The site on this target, a eukaryotic peptidylprolyl isomerase, is a pocket of aromatic and aliphatic side chains bordered by loops rich in glycine and proline. A binder has to cover that greasy surface while finding partners for the polar groups it buries. Here the binder is a nanobody. Every structure is predicted and every verdict on binding is inferred from those structures, with nothing measured.

Target sequence: MAAKFTKTVLEAGSGPLPQAKQFVTVAADLYLAEGNVGIWSTHKPSGFLFPANKPNPFTYQAGVGSVVPGWEEGVASMQVGEKARLQIPWQYAYGASGNPGFKIPPKADLIFEITVLSVK

Starting nanobody: QVQLVESGGGLVQAGGSLRLSCAASGRTSSIASMGWFRQAQGKEREFVATIASRSDDTYYTNSVKGRFTISRDDATNTVYLQMNSLKPEDTAIYYCAAETILSIGFGSNEKYYAYWGQGTQVTVSS

Here is the predicted structure of the unmutated complex.
Amino acid sequence: MAAKFTKTVLEAGSGPLPQAKQFVTVAADLYLAEGNVGIWSTHKPSGFLFPANKPNPFTYQAGVGSVVPGWEEGVASMQVGEKARLQIPWQYAYGASGNPGFKIPPKADLIFEITVLSVK
Amino acid sequence: QVQLVESGGGLVQAGGSLRLSCAASGRTSSIASMGWFRQAQGKEREFVATIASRSDDTYYTNSVKGRFTISRDDATNTVYLQMNSLKPEDTAIYYCAAETILSIGFGSNEKYYAYWGQGTQVTVSS
């Protein structure tokens, strides 16, 4: 069974691991691995000559099967306070279909840089 | 994180037309798609149509193809469902729903829709 993610810890955390059905709040950046193309961010401005956007952390319910598998498994391994880079092969991301809502092409490997801010 | 507000429901004769609107507010930059589900009295909620953010990709359930058109206005973060040639079988509460960047992208599976509106009633009389 191929790994759903490869994790590189950037900053150690000290809090609990997220558990199924908890609400997890993260700061995150998403890139296409090929070319390191930025796709989405919770905290960086986007567009040309950008004014700063306010940070807007992302909250989701863990372990209910509604999110990209590599993200689900990768974040489940992260303590609150931890910052890590997750490399997710396309089979455990958006697959052969990609994600047309963010113009993510078929078979795109992803890089997420994630900080787990809290669980509830 | 995202609020969805439907409007435009009402009573209409069979064969008539109606346009539903869904306005998104809050953290809309994470929305990957917005769409519509409906639930008739006594039935399970079913998928109707969805449109991707940032592209023209749409997907419809078979029973509405050719009669319903989904569209979006990016300036107002609003999605529309134009319903033509309405039938009594289209009577239902219509819910707006949104998938996020983290959704697997199944258009029709309500499990992957993270945000839901309150619903708007559409009643088609014969």
């Amino acid at each position: 069974m191929a790994a759903k993610f490869t994790k590189t810890v950037l900053e150690a955390g000290s809090g609990p691991l997220p558990q199924a059905k908890q609400f997890v709040t993260v700061a995150a950046d998403l890139y296409l691995a090929e070319g390191n193309v930025g796709i989405w961010s919770t905290h960086k401005p986007s567009g040309f000559l950008f004014p700063a956007n306010k940070p807007n952390p992302f909250t989701y319910q863990a372990g209910v099967g509604s999110v990209v598998p590599g993200w689900e498994e990768g974040v489940a391994s992260m303590q609150v306070g931890e910052k890590a880079r997750l490399q997710i092969p396309w089979q455990y991301a958006y697959g052969a279909s990609g994600n047309p809502g963010f113009k993510i092409p078929p078979k795109a490997d992803l890089i997420f840089e994630i900080t787990v801010l809290s669980v509830k | 994180q995202v609020q969805l507000v439907e409007s435009g429901g009402g009573l209409v004769q069979a064969g008539g037309s109606l346009r539903l609107s869904c306005a998104a507010s809050g953290r809309t930059s994470s929305i990957a798609s917005m769409g519509w589900f409906r639930q008739a009295q006594g039935k399970e909620r079913e998928f109707v149509a969805t449109i991707a953010s940032r592209s023209d990709d749409t997907y419809y359930t078979n029973s509405v193809k050719g009669r319903f058109t989904i569209s979006r206005d990016d300036a107002t973060n609003t999605v529309y469902l134009q319903m033509n040639s309405l039938k009594p079988e289209d009577t239902a509460i219509y819910y707006c729903a949104a998938e996020t960047i983290l959704s697997i992208g199944f258009g029709s599976n309500e499990k992957y829709y993270a945000y839901w509106g309150q619903g708007t009633q559409v009643t088609v009389s014969s």

Numbering runs sequentially along each chain, not by an antibody scheme. Mutated residues always belong to the binder, and the residues they touch belong to the target. At the start, the binder's CDR3 puts Ile101 and Leu102 into the pocket, with CDR1 and CDR2 around the rim.

Is a variant with asparagine in place of Ser30, serine in place of Ala32 and arginine in place of Ile104 an improvement? In CDR1, Ser30 rests on Trp40 and Phe58, and Ala32 on Phe102; in CDR3, Ile104 grazes Val67 and Val68. Yes, it is a predicted improvement and becomes the running best. Asn30 adds a hydrogen bond to Trp40, Ser32 stays on Phe102, and Arg104 lies along Val68 and Pro69, bonding to the Gln91 backbone. Either new bond may help.

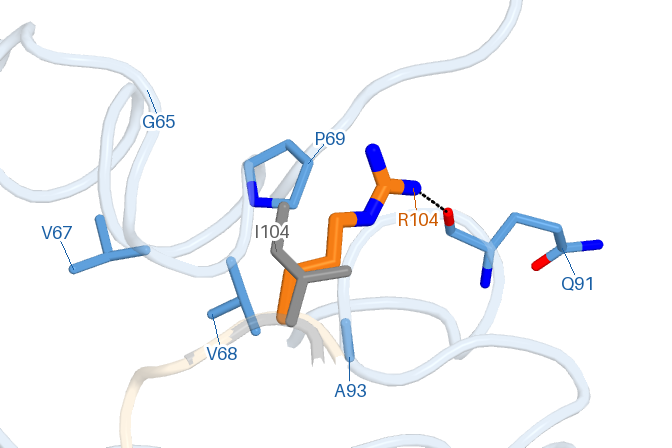
Arginine in place of Ile104 near target Val68, Pro69 and Gln91, with the old side chain gray, the new one orange and target residues blue. Each close-up shows one of several predicted models, with close polar atoms joined by dashes; a bond that most other predictions lack is treated as absent in the text.

Does affinity improve with methionine in place of Ser53, glutamate in place of Leu102 and tryptophan in place of Phe106? Ser53, in CDR2, skims Pro100 and Gly101, Leu102 nestles among Phe58, Val67, Trp71 and Phe112, and Phe106, in CDR3, leans on Pro100. No, predicted affinity drops sharply. No reliable complex emerges, and burying a charge in the oily pocket is the likeliest cause.

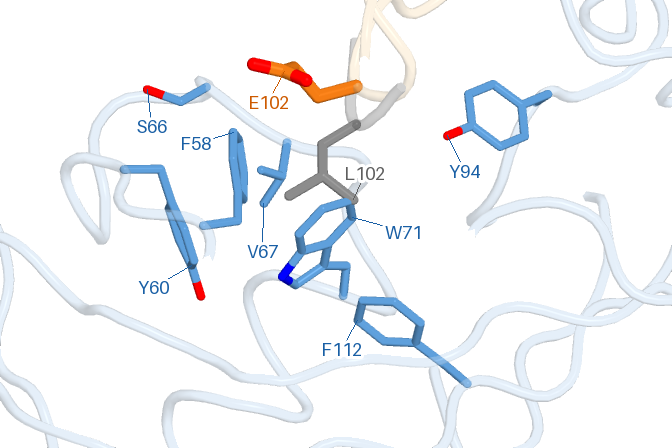
Glutamate in place of Leu102, with target Phe58, Val67, Trp71 and Phe112.

Is binding gained or reduced with alanine in place of Ser29, arginine in place of Ser53 and leucine in place of Ile101? The serines only brush Phe102 and the Pro100 loop, respectively, while Ile101 fits against Leu30, Trp40 and Phe102. Greatly reduced, by prediction. The binder's placement becomes uncertain. Leucine branches differently and may fit poorly, though arginine could also crowd the rim.

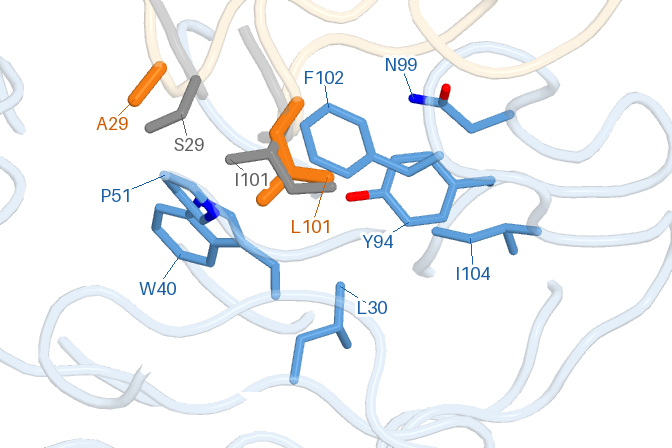
Leucine in place of Ile101 and alanine in place of Ser29, with target Leu30, Trp40 and Phe102.

Do glutamine in place of Ser32 and tyrosine in place of Ile101 strengthen or weaken the complex? Both old residues touch Phe102, and the Ile101 backbone bonds to Tyr94. They weaken the modelled complex severely. With no dependable arrangement to inspect, excess bulk beside Phe102 is a reasonable guess.

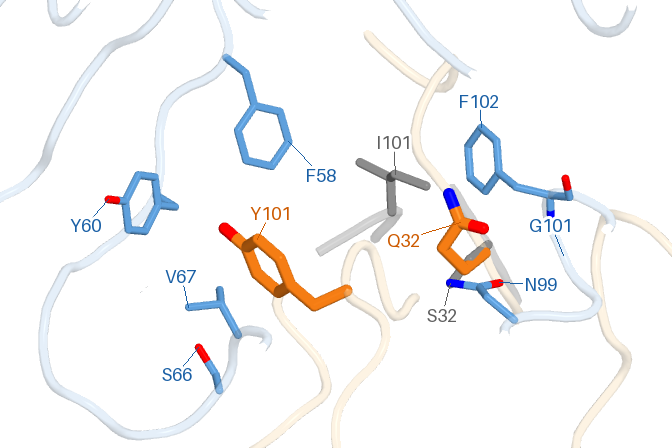
Tyrosine in place of Ile101 and glutamine in place of Ser32, laid onto the earlier pose, with target Phe58, Val67 and Phe102.

Would you keep or drop tyrosine in place of Ser32 with methionine in place of Ile101? These are the same two neighbors of Phe102. Drop them; predicted binding suffers badly. Again the binder finds no settled position. Methionine's flexibility may be no substitute for isoleucine's shape, or the tyrosine may lack room.

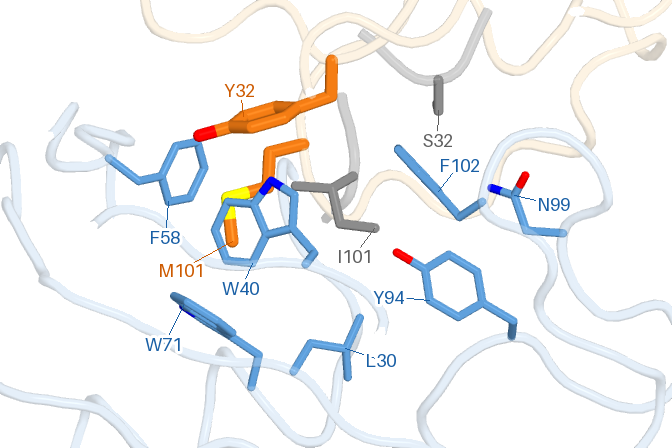
Methionine in place of Ile101 and tyrosine in place of Ser32, with target Leu30, Trp40 and Phe102.

Do valine in place of Asn30 and glutamine in place of Ser53 weaken or strengthen the grip? Asn30 bonds to Trp40 and meets Phe58, while Ser53 hardly reaches the target. They strengthen the predicted grip, giving a new running best. Val30 keeps only Phe58, Gln53 remains peripheral, and binder Arg27 shifts its hydrogen bond to the Asn56 backbone. These contacts do not readily explain the gain.

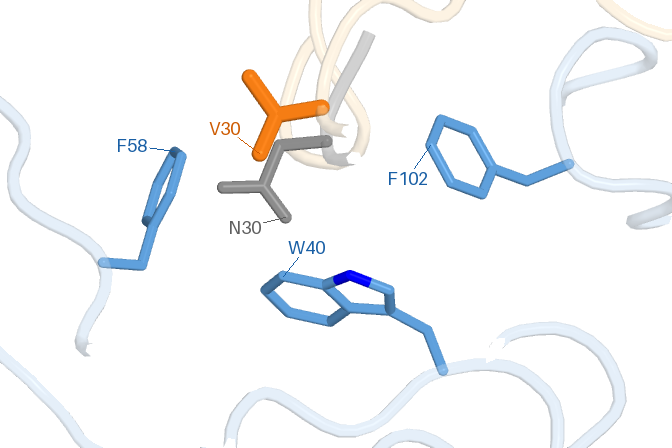
Valine in place of Asn30, with target Trp40, Phe58 and Phe102.

Is the running best improved by phenylalanine in place of Val30, alanine in place of Ser55 and arginine in place of Tyr112? Val30 meets Phe58, Ser55 in CDR2 grazes Pro100, and Tyr112 in CDR3 covers Ser66. No, the prediction is a long step backward. No trustworthy complex forms, perhaps because a ring is too large at position 30.

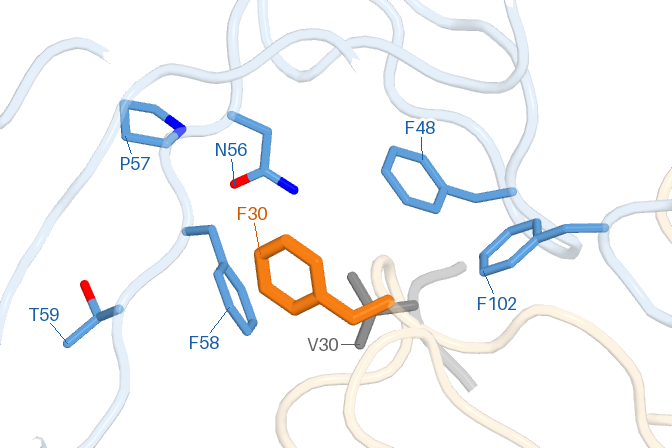
Phenylalanine in place of Val30, with target Asn56, Phe58 and Phe102.

Does affinity improve with phenylalanine in place of Arg27, tyrosine in place of Asp57 and phenylalanine in place of Tyr112? Arg27, in CDR1, bonds to the backbone of Asn56 and Pro57; Asp57, in CDR2, touches Pro100; Tyr112 covers Ser66. No, computed affinity falls steeply. Phe27 spreads onto Trp40 and Thr42 but cannot make arginine's bonds, and Tyr57 stays on Pro100. Binder Phe112 has no steady partner, and binder Arg104 leaves Val68. The extra packing apparently fails to repay the losses.

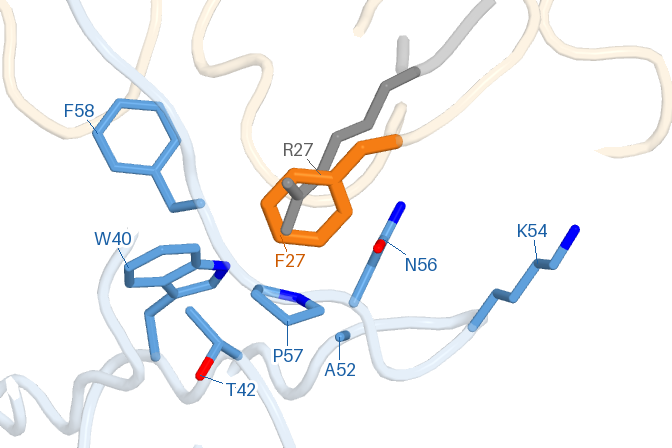
Phenylalanine in place of Arg27, with target Trp40, Thr42, Asn56 and Phe58.

Is binding gained or reduced with histidine in place of Arg27, asparagine in place of Val30 and threonine in place of Ser55? Arg27 holds the Asn56 loop, Val30 meets Phe58, and Ser55 skims Pro100. Gained, in the prediction, and all three carry forward. His27 merely rests on Asn56, so arginine's bonds seem dispensable. Asn30 regains its bond to Trp40, while Thr55 bonds to the Pro100 backbone and lies against Pro100 and Lys103. Threonine's pairing of hydroxyl and methyl plausibly suits this loop, though its share is not isolated.

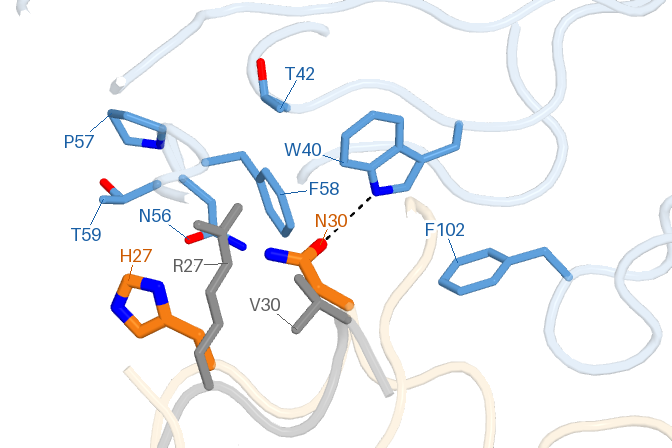
Histidine in place of Arg27 and asparagine in place of Val30, with target Trp40, Asn56 and Phe58.

Do leucine in place of Asn30, isoleucine in place of Ser32 and leucine in place of Ala52 strengthen or weaken the complex? Asn30 bonds to Trp40, Ser32 touches Phe102, and Ala52 in CDR2 sits against Pro100. They weaken the predicted complex greatly. The binder has no clear seat, suggesting that these close contacts leave little space for larger hydrophobic groups.

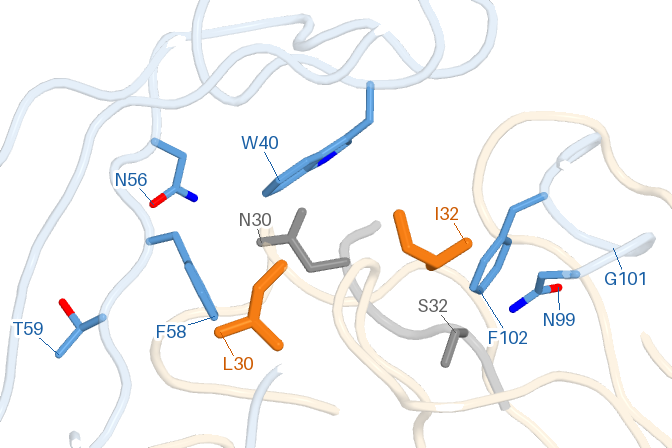
Leucine in place of Asn30 and isoleucine in place of Ser32, with target Trp40, Phe58 and Phe102.

Would you keep leucine in place of His27, tryptophan in place of Asn30 and tyrosine in place of Arg54? His27 touches Asn56, Asn30 engages Trp40 and Phe58, and Arg54 in CDR2 spans Phe50 and Phe102 while bonding to the Gly101 backbone. Drop them; modelled binding suffers heavily. No convincing arrangement results. Crowding at position 30 or the loss of arginine could be responsible.

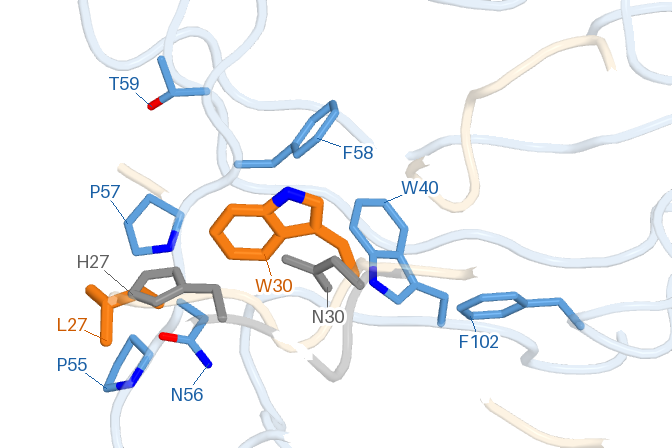
Tryptophan in place of Asn30 and leucine in place of His27, with target Trp40, Asn56 and Phe58.

Do methionine in place of Ile31 and isoleucine in place of Phe106 weaken or strengthen the grip? Ile31, in CDR1, brushes Phe102, and Phe106 leans on Pro100. They weaken the predicted grip. Both replacements keep those partners, but binder Asp57 loses Pro100. A flat ring may cradle proline better than a branched chain does.

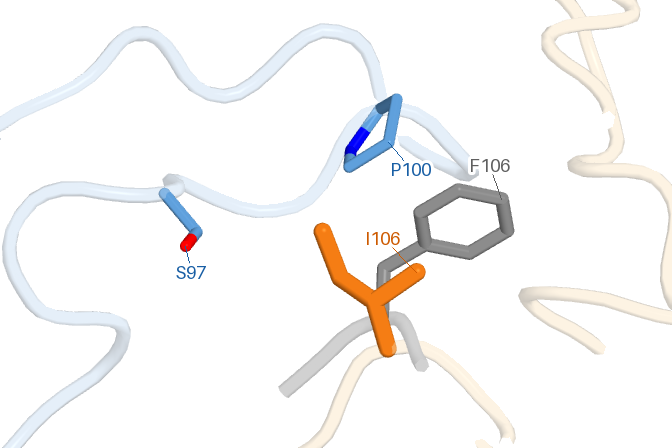
Isoleucine in place of Phe106, with target Ser97 and Pro100.

Is a variant with lysine in place of Ser32, methionine in place of Lys111 and valine in place of Tyr112 an improvement? Ser32 touches Phe102, while the CDR3 pair covers Gly65 and Ser66. No, it is predicted to be far worse. Its placement is unresolved, which fits either crowding at position 32 or lost cover over Ser66.

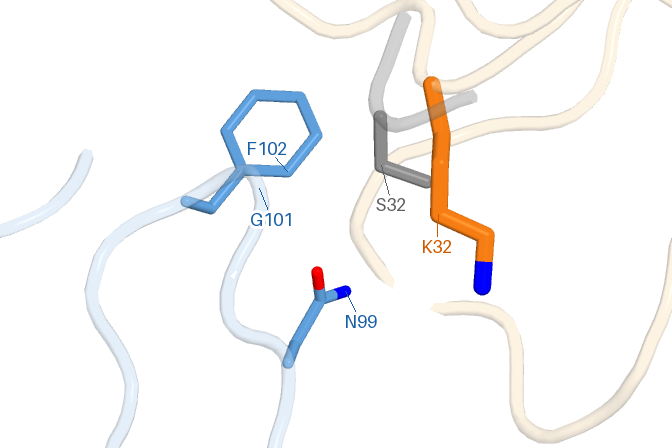
Lysine in place of Ser32, with target Asn99, Gly101 and Phe102.

Does affinity improve with valine in place of Thr55, glutamate in place of Asp57 and methionine in place of Ile101? Thr55 and Asp57 meet Pro100, and Ile101 contacts Leu30, Trp40, Phe58 and Phe102. No, expected affinity plunges. No credible complex appears. Valine lacks threonine's hydroxyl, and methionine at 101 again falls under suspicion.

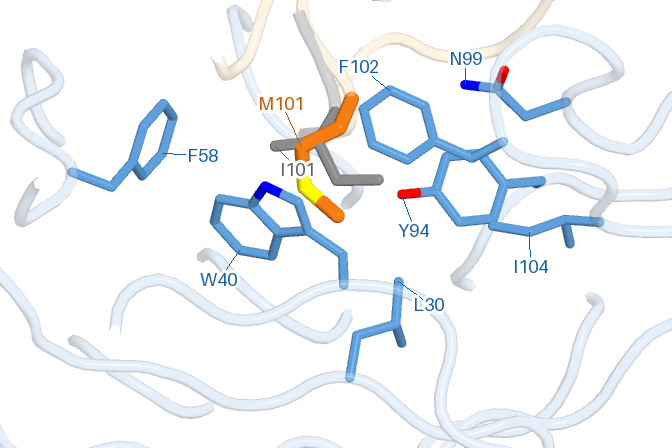
Methionine in place of Ile101, with target Leu30, Trp40, Phe58 and Phe102.

Is binding gained or reduced with tyrosine in place of His27, phenylalanine in place of Ser29 and glutamate in place of Thr55? His27 rests on Asn56, Ser29 grazes Asn56 and Phe102, and Thr55 bonds to Pro100. Much reduced, as computed. Tyr27 keeps Asn56, and Phe29 reaches Trp40, Phe50, Pro51 and Ala52. Glu55 stays against the loop but cannot donate a bond to its backbone, which may outweigh the added packing.

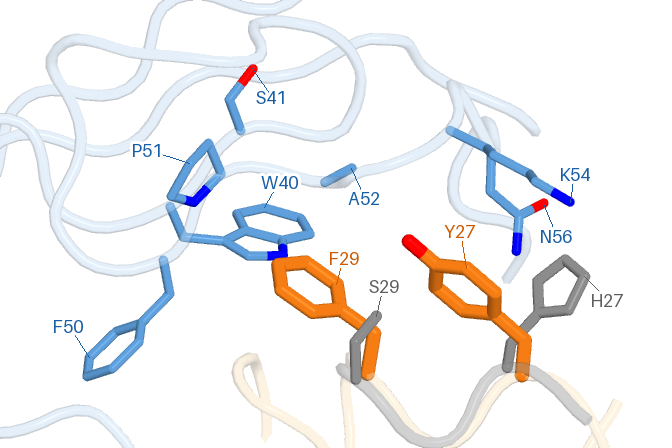
Phenylalanine in place of Ser29 and tyrosine in place of His27, with target Trp40, Phe50, Pro51 and Asn56.

Do tyrosine in place of Arg54, methionine in place of Leu102 and threonine in place of Tyr112 strengthen or weaken the complex? Arg54 bonds to Gly101, Leu102 fills the pocket, and Tyr112 covers Ser66. They weaken the modelled complex markedly. The binder shifts: Tyr54 reaches Ser46 and Gly47, Met102 loses target Phe112 and the Val68 backbone bond, and Thr112 finds no lasting contact. Binder Ala52 and Thr55 leave Pro100, so the new contacts probably cost the original fit.

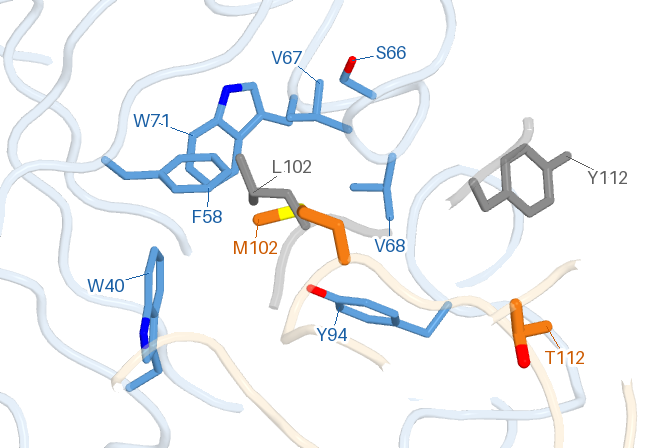
Methionine in place of Leu102 and threonine in place of Tyr112, with target Phe58, Ser66, Val67 and Trp71.

The overall best carries His27, Asn30, Ser32, Gln53, Thr55 and Arg104. It is predicted to bind far better than the start, with a confidently modelled interface.

Final nanobody: QVQLVESGGGLVQAGGSLRLSCAASGHTSNISSMGWFRQAQGKEREFVATIAQRTDDTYYTNSVKGRFTISRDDATNTVYLQMNSLKPEDTAIYYCAAETILSRGFGSNEKYYAYWGQGTQVTVSS

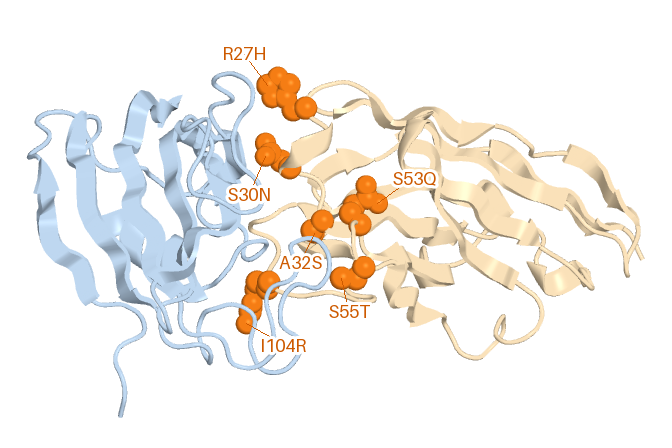
The final complex, target pale blue and binder pale orange, with side chains that differ from the start as orange spheres.

Because mutations came in groups, the lesson at any one position is an inference. The predictions favor a branched hydrophobic core of binder Ile101 and Leu102, whose backbone bonds to target Tyr94, Asn99 and Val68. Around it, they favor compact binder residues: asparagine or valine at 30, serine or alanine at 32, and alanine at 52. The target's Pro100 loop seems best served by binder Arg54 and Thr55 as hydrogen-bond donors and by the Phe106 ring, while binder Arg104 and Tyr112 cover the target's stretch from Ser66 to Pro69. They argue against charging or reshaping the core, adding bulk at 30 or 32, and trading polar rim residues for aromatic rings simply to touch more surface.